Designing an antibody Fv against a tetratricopeptide repeat protein from Phycisphaerae

Target: MSERIEQLQKLLETDPNDPFCLYGLAQEYGKEDDHEQAVAWYDRTLEADANYCYAYYHKAKSLDELDRTEEARETLERGIERAQAVGDEKALGELAGYLDALT

Starting Fv: VH: QVQLQQSGAEVKKPGESLKISCKGSGYSFTGSSIGWVRQMPGKGLEWMGIIFQRAGVIRYSPSFQGQVTISADKSISTAYMQWSSLKASDTAMYYCARLSYRHRPGDYDPSLHGYDIWGQGTMVTVSS VL: DIQMTQSPSTLSASVGDRVTITCRASQSIEDYLAWYQQKPGKAPKLLIYQASNLQSGVPSRFSGSESGTEFTLTISSLQPDDFATYYCQQVYNTRHTFGQGTKLEIK

Predicted structure:
């Protein structure tokens, strides 16, 4: 358990649905190669903010690391829809590029 | 070997339609995003547009929006550019190119790298 | 749209010279900048991606750097094969604009 994970969990005691904290926690688990936990916390992030475009990207990356490639594809497709809906062209290009590159 | 093979040179008259092709080989074509670039005689490179094949997303340069149509046929690994009515000002070399994509090491943000594989070009000449 | 302004338009140099070409973006594009080399009658060739990374097979005399919205392509010791036109391109979003090009000519 990293010290950073403990810090983020403590901040979530104050605001359990803060998308920044939820996303940060997912990122920390990803850095530790705990992709199961990373995916779960990206899901929590997206429950709090369905337009958190880079959460779709990183969730898909963790799913791909777990050999859950079909779920990664579906996650990227959802992220592309949301990026288009909110006009986030930077995220759109990266999500779409990853989807094309996904084996 | 990975390559993009474009259709041959075209000589057309104003008002005629044209569809040029870009066929990928040596890799999974459906796993690539294909951009199109115009180069008028003696001029620089102009980005025209891109197709993200799996996403079904197409984007055009504002200068080319409504002027051309980009498409692909995944079953034959081919991307297309199409004009419904050519103009003399469409005289140019047209390139297709593959967008390179890679993850940054670790859990970093994604990275688009630019166009790493280019077709040989299709010269289009439009004159009366 | 993101504008890419390249300078100089033409550069004359001799074999062995150190040359520098610059490209300025109209807004932040982070490191989403590529450099290309094009010789007459040929398709462009990718040299540099992510502002500073050499594409496979590109000689180490080529290098790229960035400072804010300004990007630099450097050739440390010019070779005869390097006389060509060079382009920068941003790939920050879904519309990948080129600079207008720099023609590198033999002095």

The site is mostly helical, with acidic E89, E94 and D100 around a patch formed by L92, A96 and G97. Binder residues carry H: (heavy) or L: (light), numbered sequentially along each chain; unprefixed residues are the target's. All structures and binding outcomes here are model predictions, not measurements. The starting Fv is the current lead until a candidate outranks it.

What happens with F to V at position H:52 and A to V at H:55? Both original residues rest on A96, and H:F52 also covers G97. Result: a large predicted loss, with no reliable pose. Losing the ring or crowding position H:55 could be responsible.

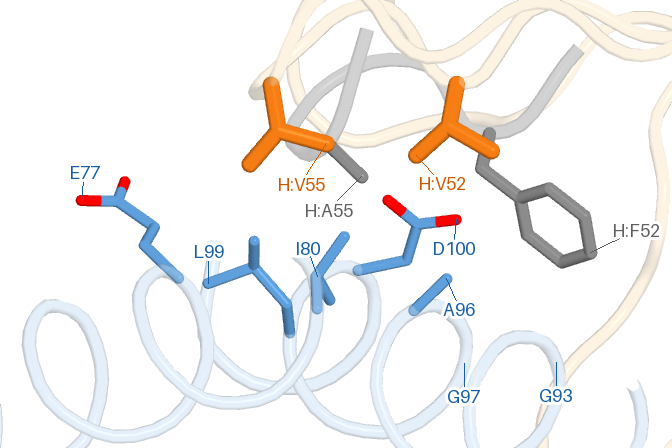
H:F52V and H:A55V near A96 and G97, with old side chains gray, new ones orange and target residues blue. Here and below, any dashes link polar atoms that lie close in one sampled model; the discussion ignores those that don't recur across predictions.

What about S to P at H:33 with F to P at H:52? The serine hydrogen-bonds to D100, beside the ring on A96 and G97. Result: the candidate ranks far worse and cannot be placed confidently. Proline lacks both hydroxyl and aromatic ring, and may distort either loop.

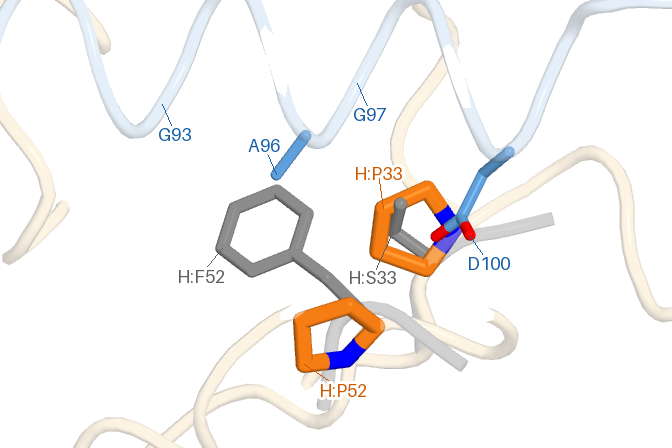
H:S33P and H:F52P, overlaid on the lead's pose near A96, G97 and D100.

How does Y to P at L:92 fare alongside R to Q at L:95? The tyrosine lies against K90, and the arginine forms a salt bridge with E89. Result: it ranks worse. Proline only grazes K90 and glutamine finds no lasting partner; either change might matter.

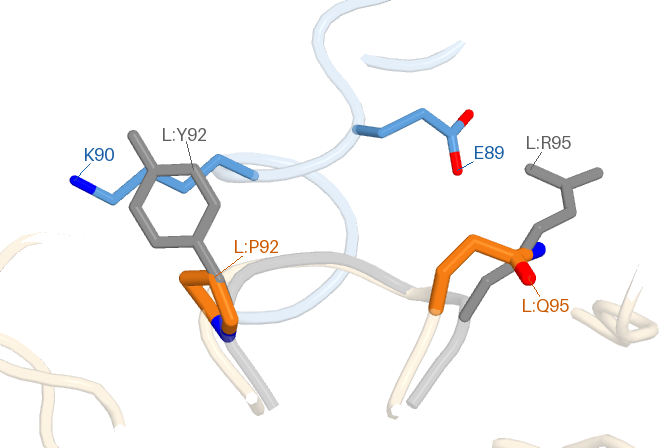
L:Y92P and L:R95Q near E89 and K90.

What comes of V to I at H:57 and D to F at H:107? The valine touches L92, while the aspartate brushes Q27, K31, H58 and K61. Result: no clear change. Isoleucine adds Q84 and phenylalanine reaches G30, K31 and H35, but H:A55 leaves A96, perhaps offsetting this.

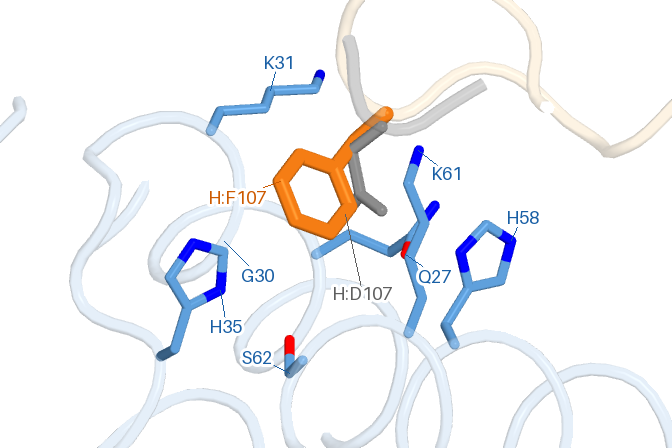
H:D107F near G30, K31 and H35.

What does R to F at H:59 do? This arginine also forms a salt bridge with E89. Result: a large predicted loss. The ring settles on L92, and H:V57 loses its contact there. Nonpolar packing seems a poor substitute for the charge pair.

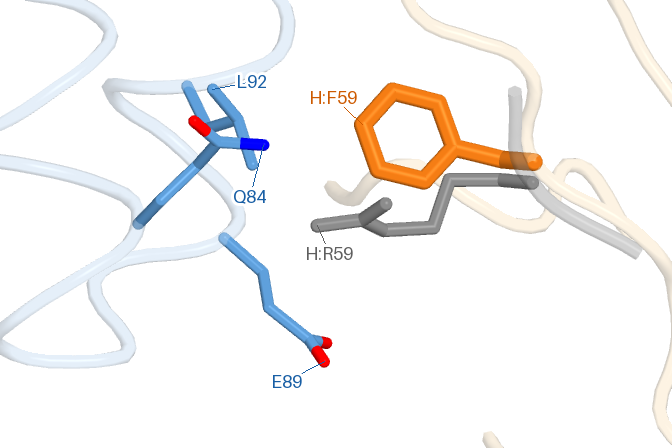
H:R59F near Q84, E89 and L92.

And R to Y at H:59, with F to W at H:52? The originals contact E89 and the A96/G97 patch, respectively. Result: this ranks far worse. Tyrosine also moves onto L92, while tryptophan covers G93, A96 and D100. The missing salt bridge could suffice to explain it, leaving tryptophan's effect unknown.

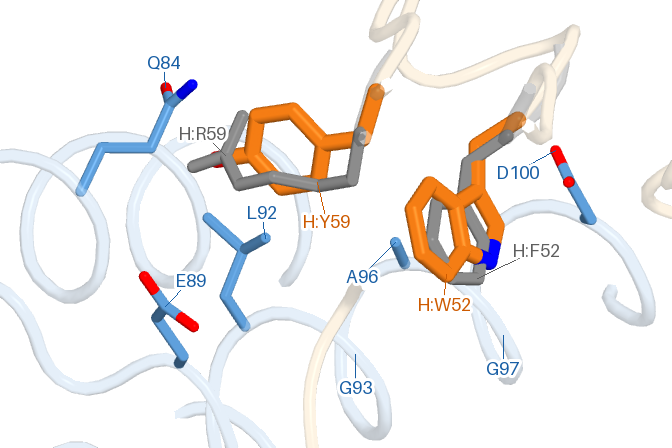
H:F52W and H:R59Y near E89, L92, A96 and D100.

What follows from Q to R at H:53 and A to L at H:55? The glutamine's backbone bonds to D100, and the alanine touches A96. Result: the ranking holds about level. The backbone bond survives and leucine reaches E77, I80 and L99. H:R54 loses a hydrogen bond and H:V57 leaves L92, so the changes may cancel.

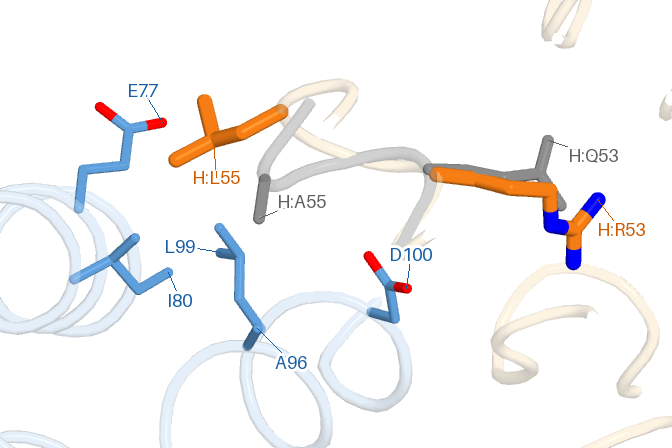
H:Q53R and H:A55L near E77, I80, L99 and D100.

What if R to S at L:95 replaces the light-chain arginine paired with E89? Result: essentially unchanged. Serine makes no stable contact, so this bridge appears dispensable, unlike that of H:R59. That points toward the L:92 proline in the earlier loss, though glutamine is untested alone.

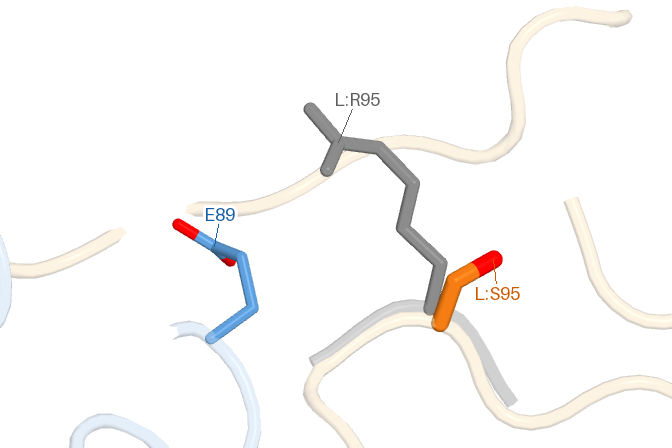
L:R95S near E89.

How does D to S at H:107 fare, where the aspartate skims Q27, K31, H58 and K61? Result: a predicted gain, making this the current lead. Serine just brushes H58, and the distant H:A55 backbone gains a hydrogen bond to D100. A small neutral residue may suit the loop, but the local contacts offer no clear explanation.

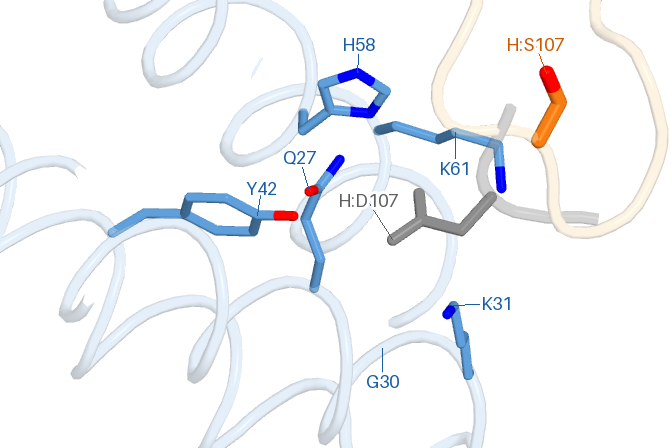
H:D107S near K31, H58 and K61.

What about F to K at H:29 and G to V at H:106? Neither consistently touches the target in the current lead. Result: the candidate ranks better, and both replacements carry forward. The new residues also lack lasting contacts, so any benefit is presumably indirect, perhaps through loop shape.

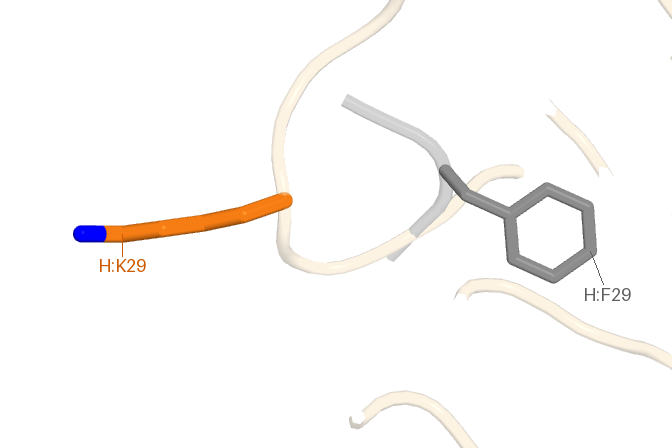
H:F29K, with the earlier binder laid onto the candidate's pose and no target residue close enough to draw.

What happens with S to G at H:33 and D to S at H:109? The serine packs against and hydrogen-bonds to D100; the aspartate bonds to H58. Result: a predicted loss. Glycine only grazes D100, and the new serine skims Y57. Both hydrogen bonds vanish, and either could account for the drop.

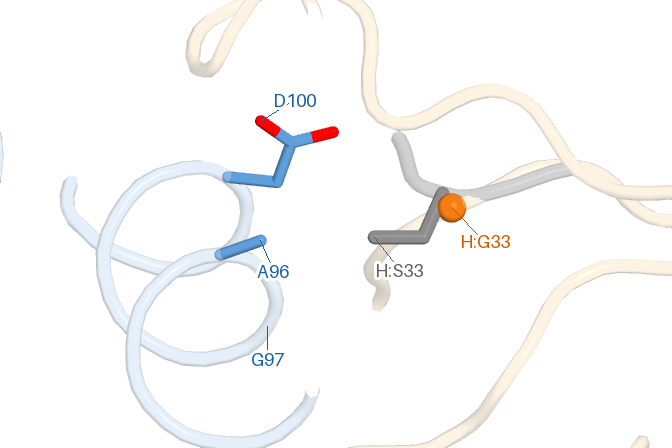
H:S33G near A96, G97 and D100.

What does Y to R at L:92 do, where the ring lies on K90? Result: it ranks about the same. Arginine still packs on K90 despite their like charges, suggesting that a long side chain can stand in for the ring.

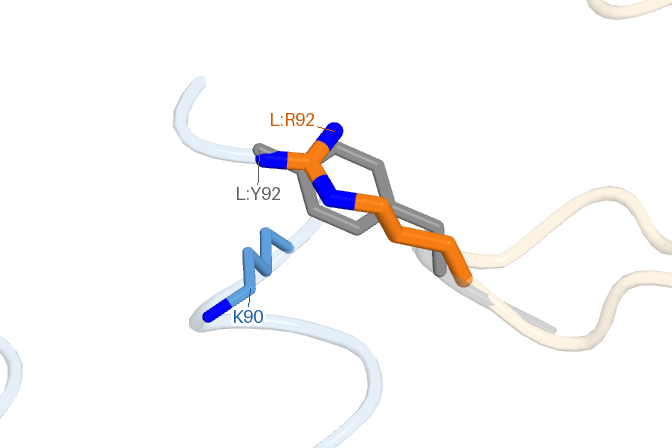
L:Y92R beside K90.

How do Y to F at H:101 and L to I at H:112 fare? The tyrosine hydrogen-bonds to Y57 and packs on Y57, G97, Y98 and A101; the leucine touches E94. Result: the pair ranks better and becomes the current lead. Phenylalanine gives up the hydrogen bond but keeps the packing and adds E94, which isoleucine also touches. A closer nonpolar fit is plausible, though neither replacement is tested alone.

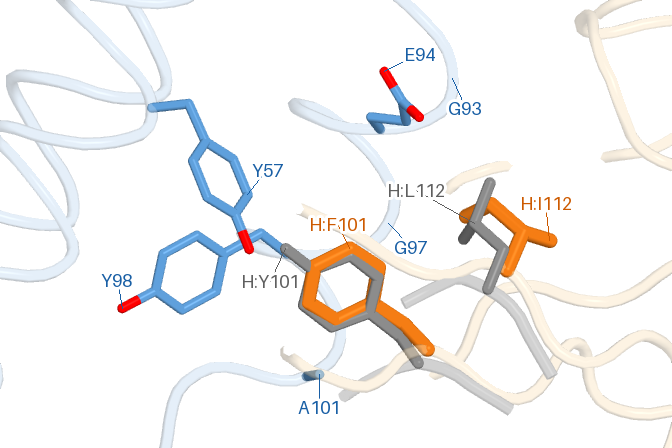
H:Y101F and H:L112I near Y57, E94, G97 and Y98.

What comes of F to T at H:101 with T to V at L:94? The ring spans Y57, E94, G97, Y98 and A101, while L:T94 bonds to E89 and touches L92. Result: little predicted change. H:T101 keeps only G97, and valine packs on E89. The contacts do not explain why so much can be shed.

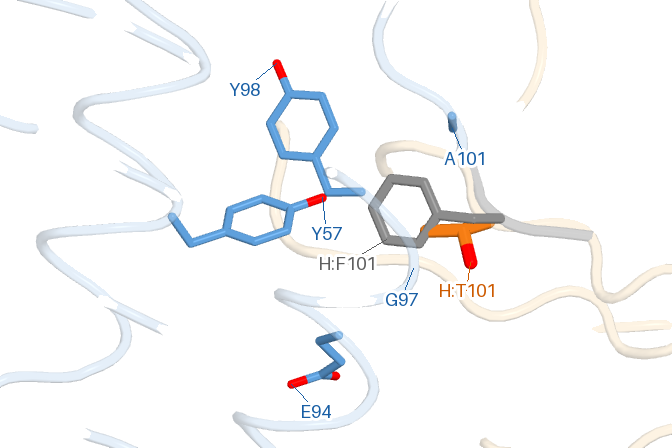
H:F101T near Y57, G97 and Y98.

What about S to A at H:32, which only skims D100? Result: the ranking stays about level. Alanine skims it too, so this hydroxyl probably contributes little.

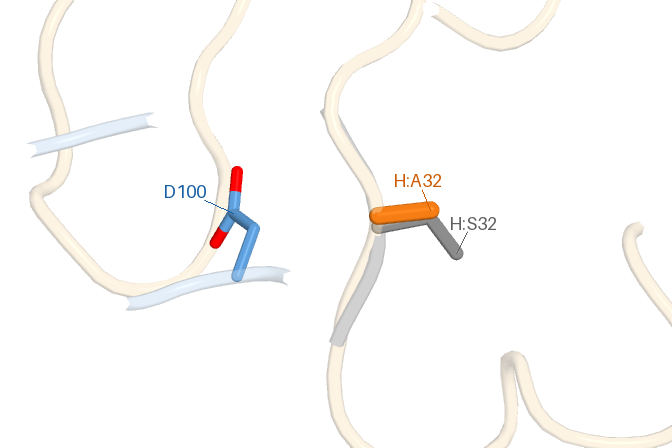
H:S32A near D100.

The best design overall carries H:F29K, H:Y101F, H:G106V, H:D107S and H:L112I. It ranks far better than the start, with a confidently predicted interface.

Final Fv: VH: QVQLQQSGAEVKKPGESLKISCKGSGYSKTGSSIGWVRQMPGKGLEWMGIIFQRAGVIRYSPSFQGQVTISADKSISTAYMQWSSLKASDTAMYYCARLSFRHRPVSYDPSIHGYDIWGQGTMVTVSS VL: DIQMTQSPSTLSASVGDRVTITCRASQSIEDYLAWYQQKPGKAPKLLIYQASNLQSGVPSRFSGSESGTEFTLTISSLQPDDFATYYCQQVYNTRHTFGQGTKLEIK

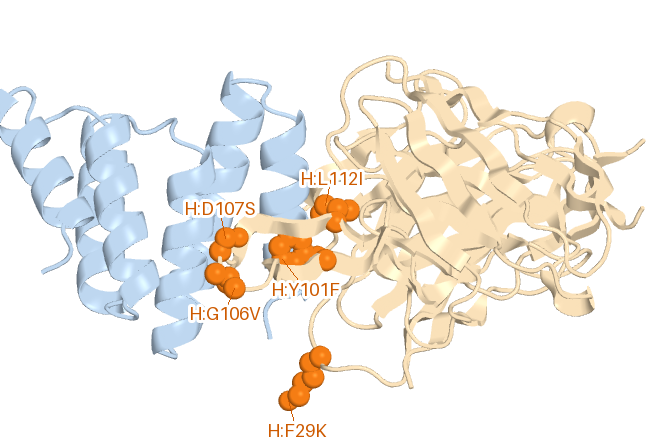
The final complex, with the target pale blue, the binder pale orange and changed side chains as orange spheres.

The predictions favor, most clearly, arginine at H:59 facing E89. They also favor keeping serine at H:33 for D100, phenylalanine at H:52 over A96 and G97, and aspartate at H:109 for H58, although those positions change only in pairs. Untested H:R54, H:H103, H:P110 and L:Y32 supply further contacts, spanning L99, Y57 and E94.

In the heavy chain's third binding loop, the predictions prefer serine at H:107, with phenylalanine at H:101 and isoleucine at H:112 as a pair, though the ring appears replaceable. H:K29 and H:V106 help as a pair without lasting target contact. At L:92, tyrosine or arginine suits K90. Avoid aromatics at H:59, and be wary of proline at H:33, H:52 or L:92 and of shrinking H:52.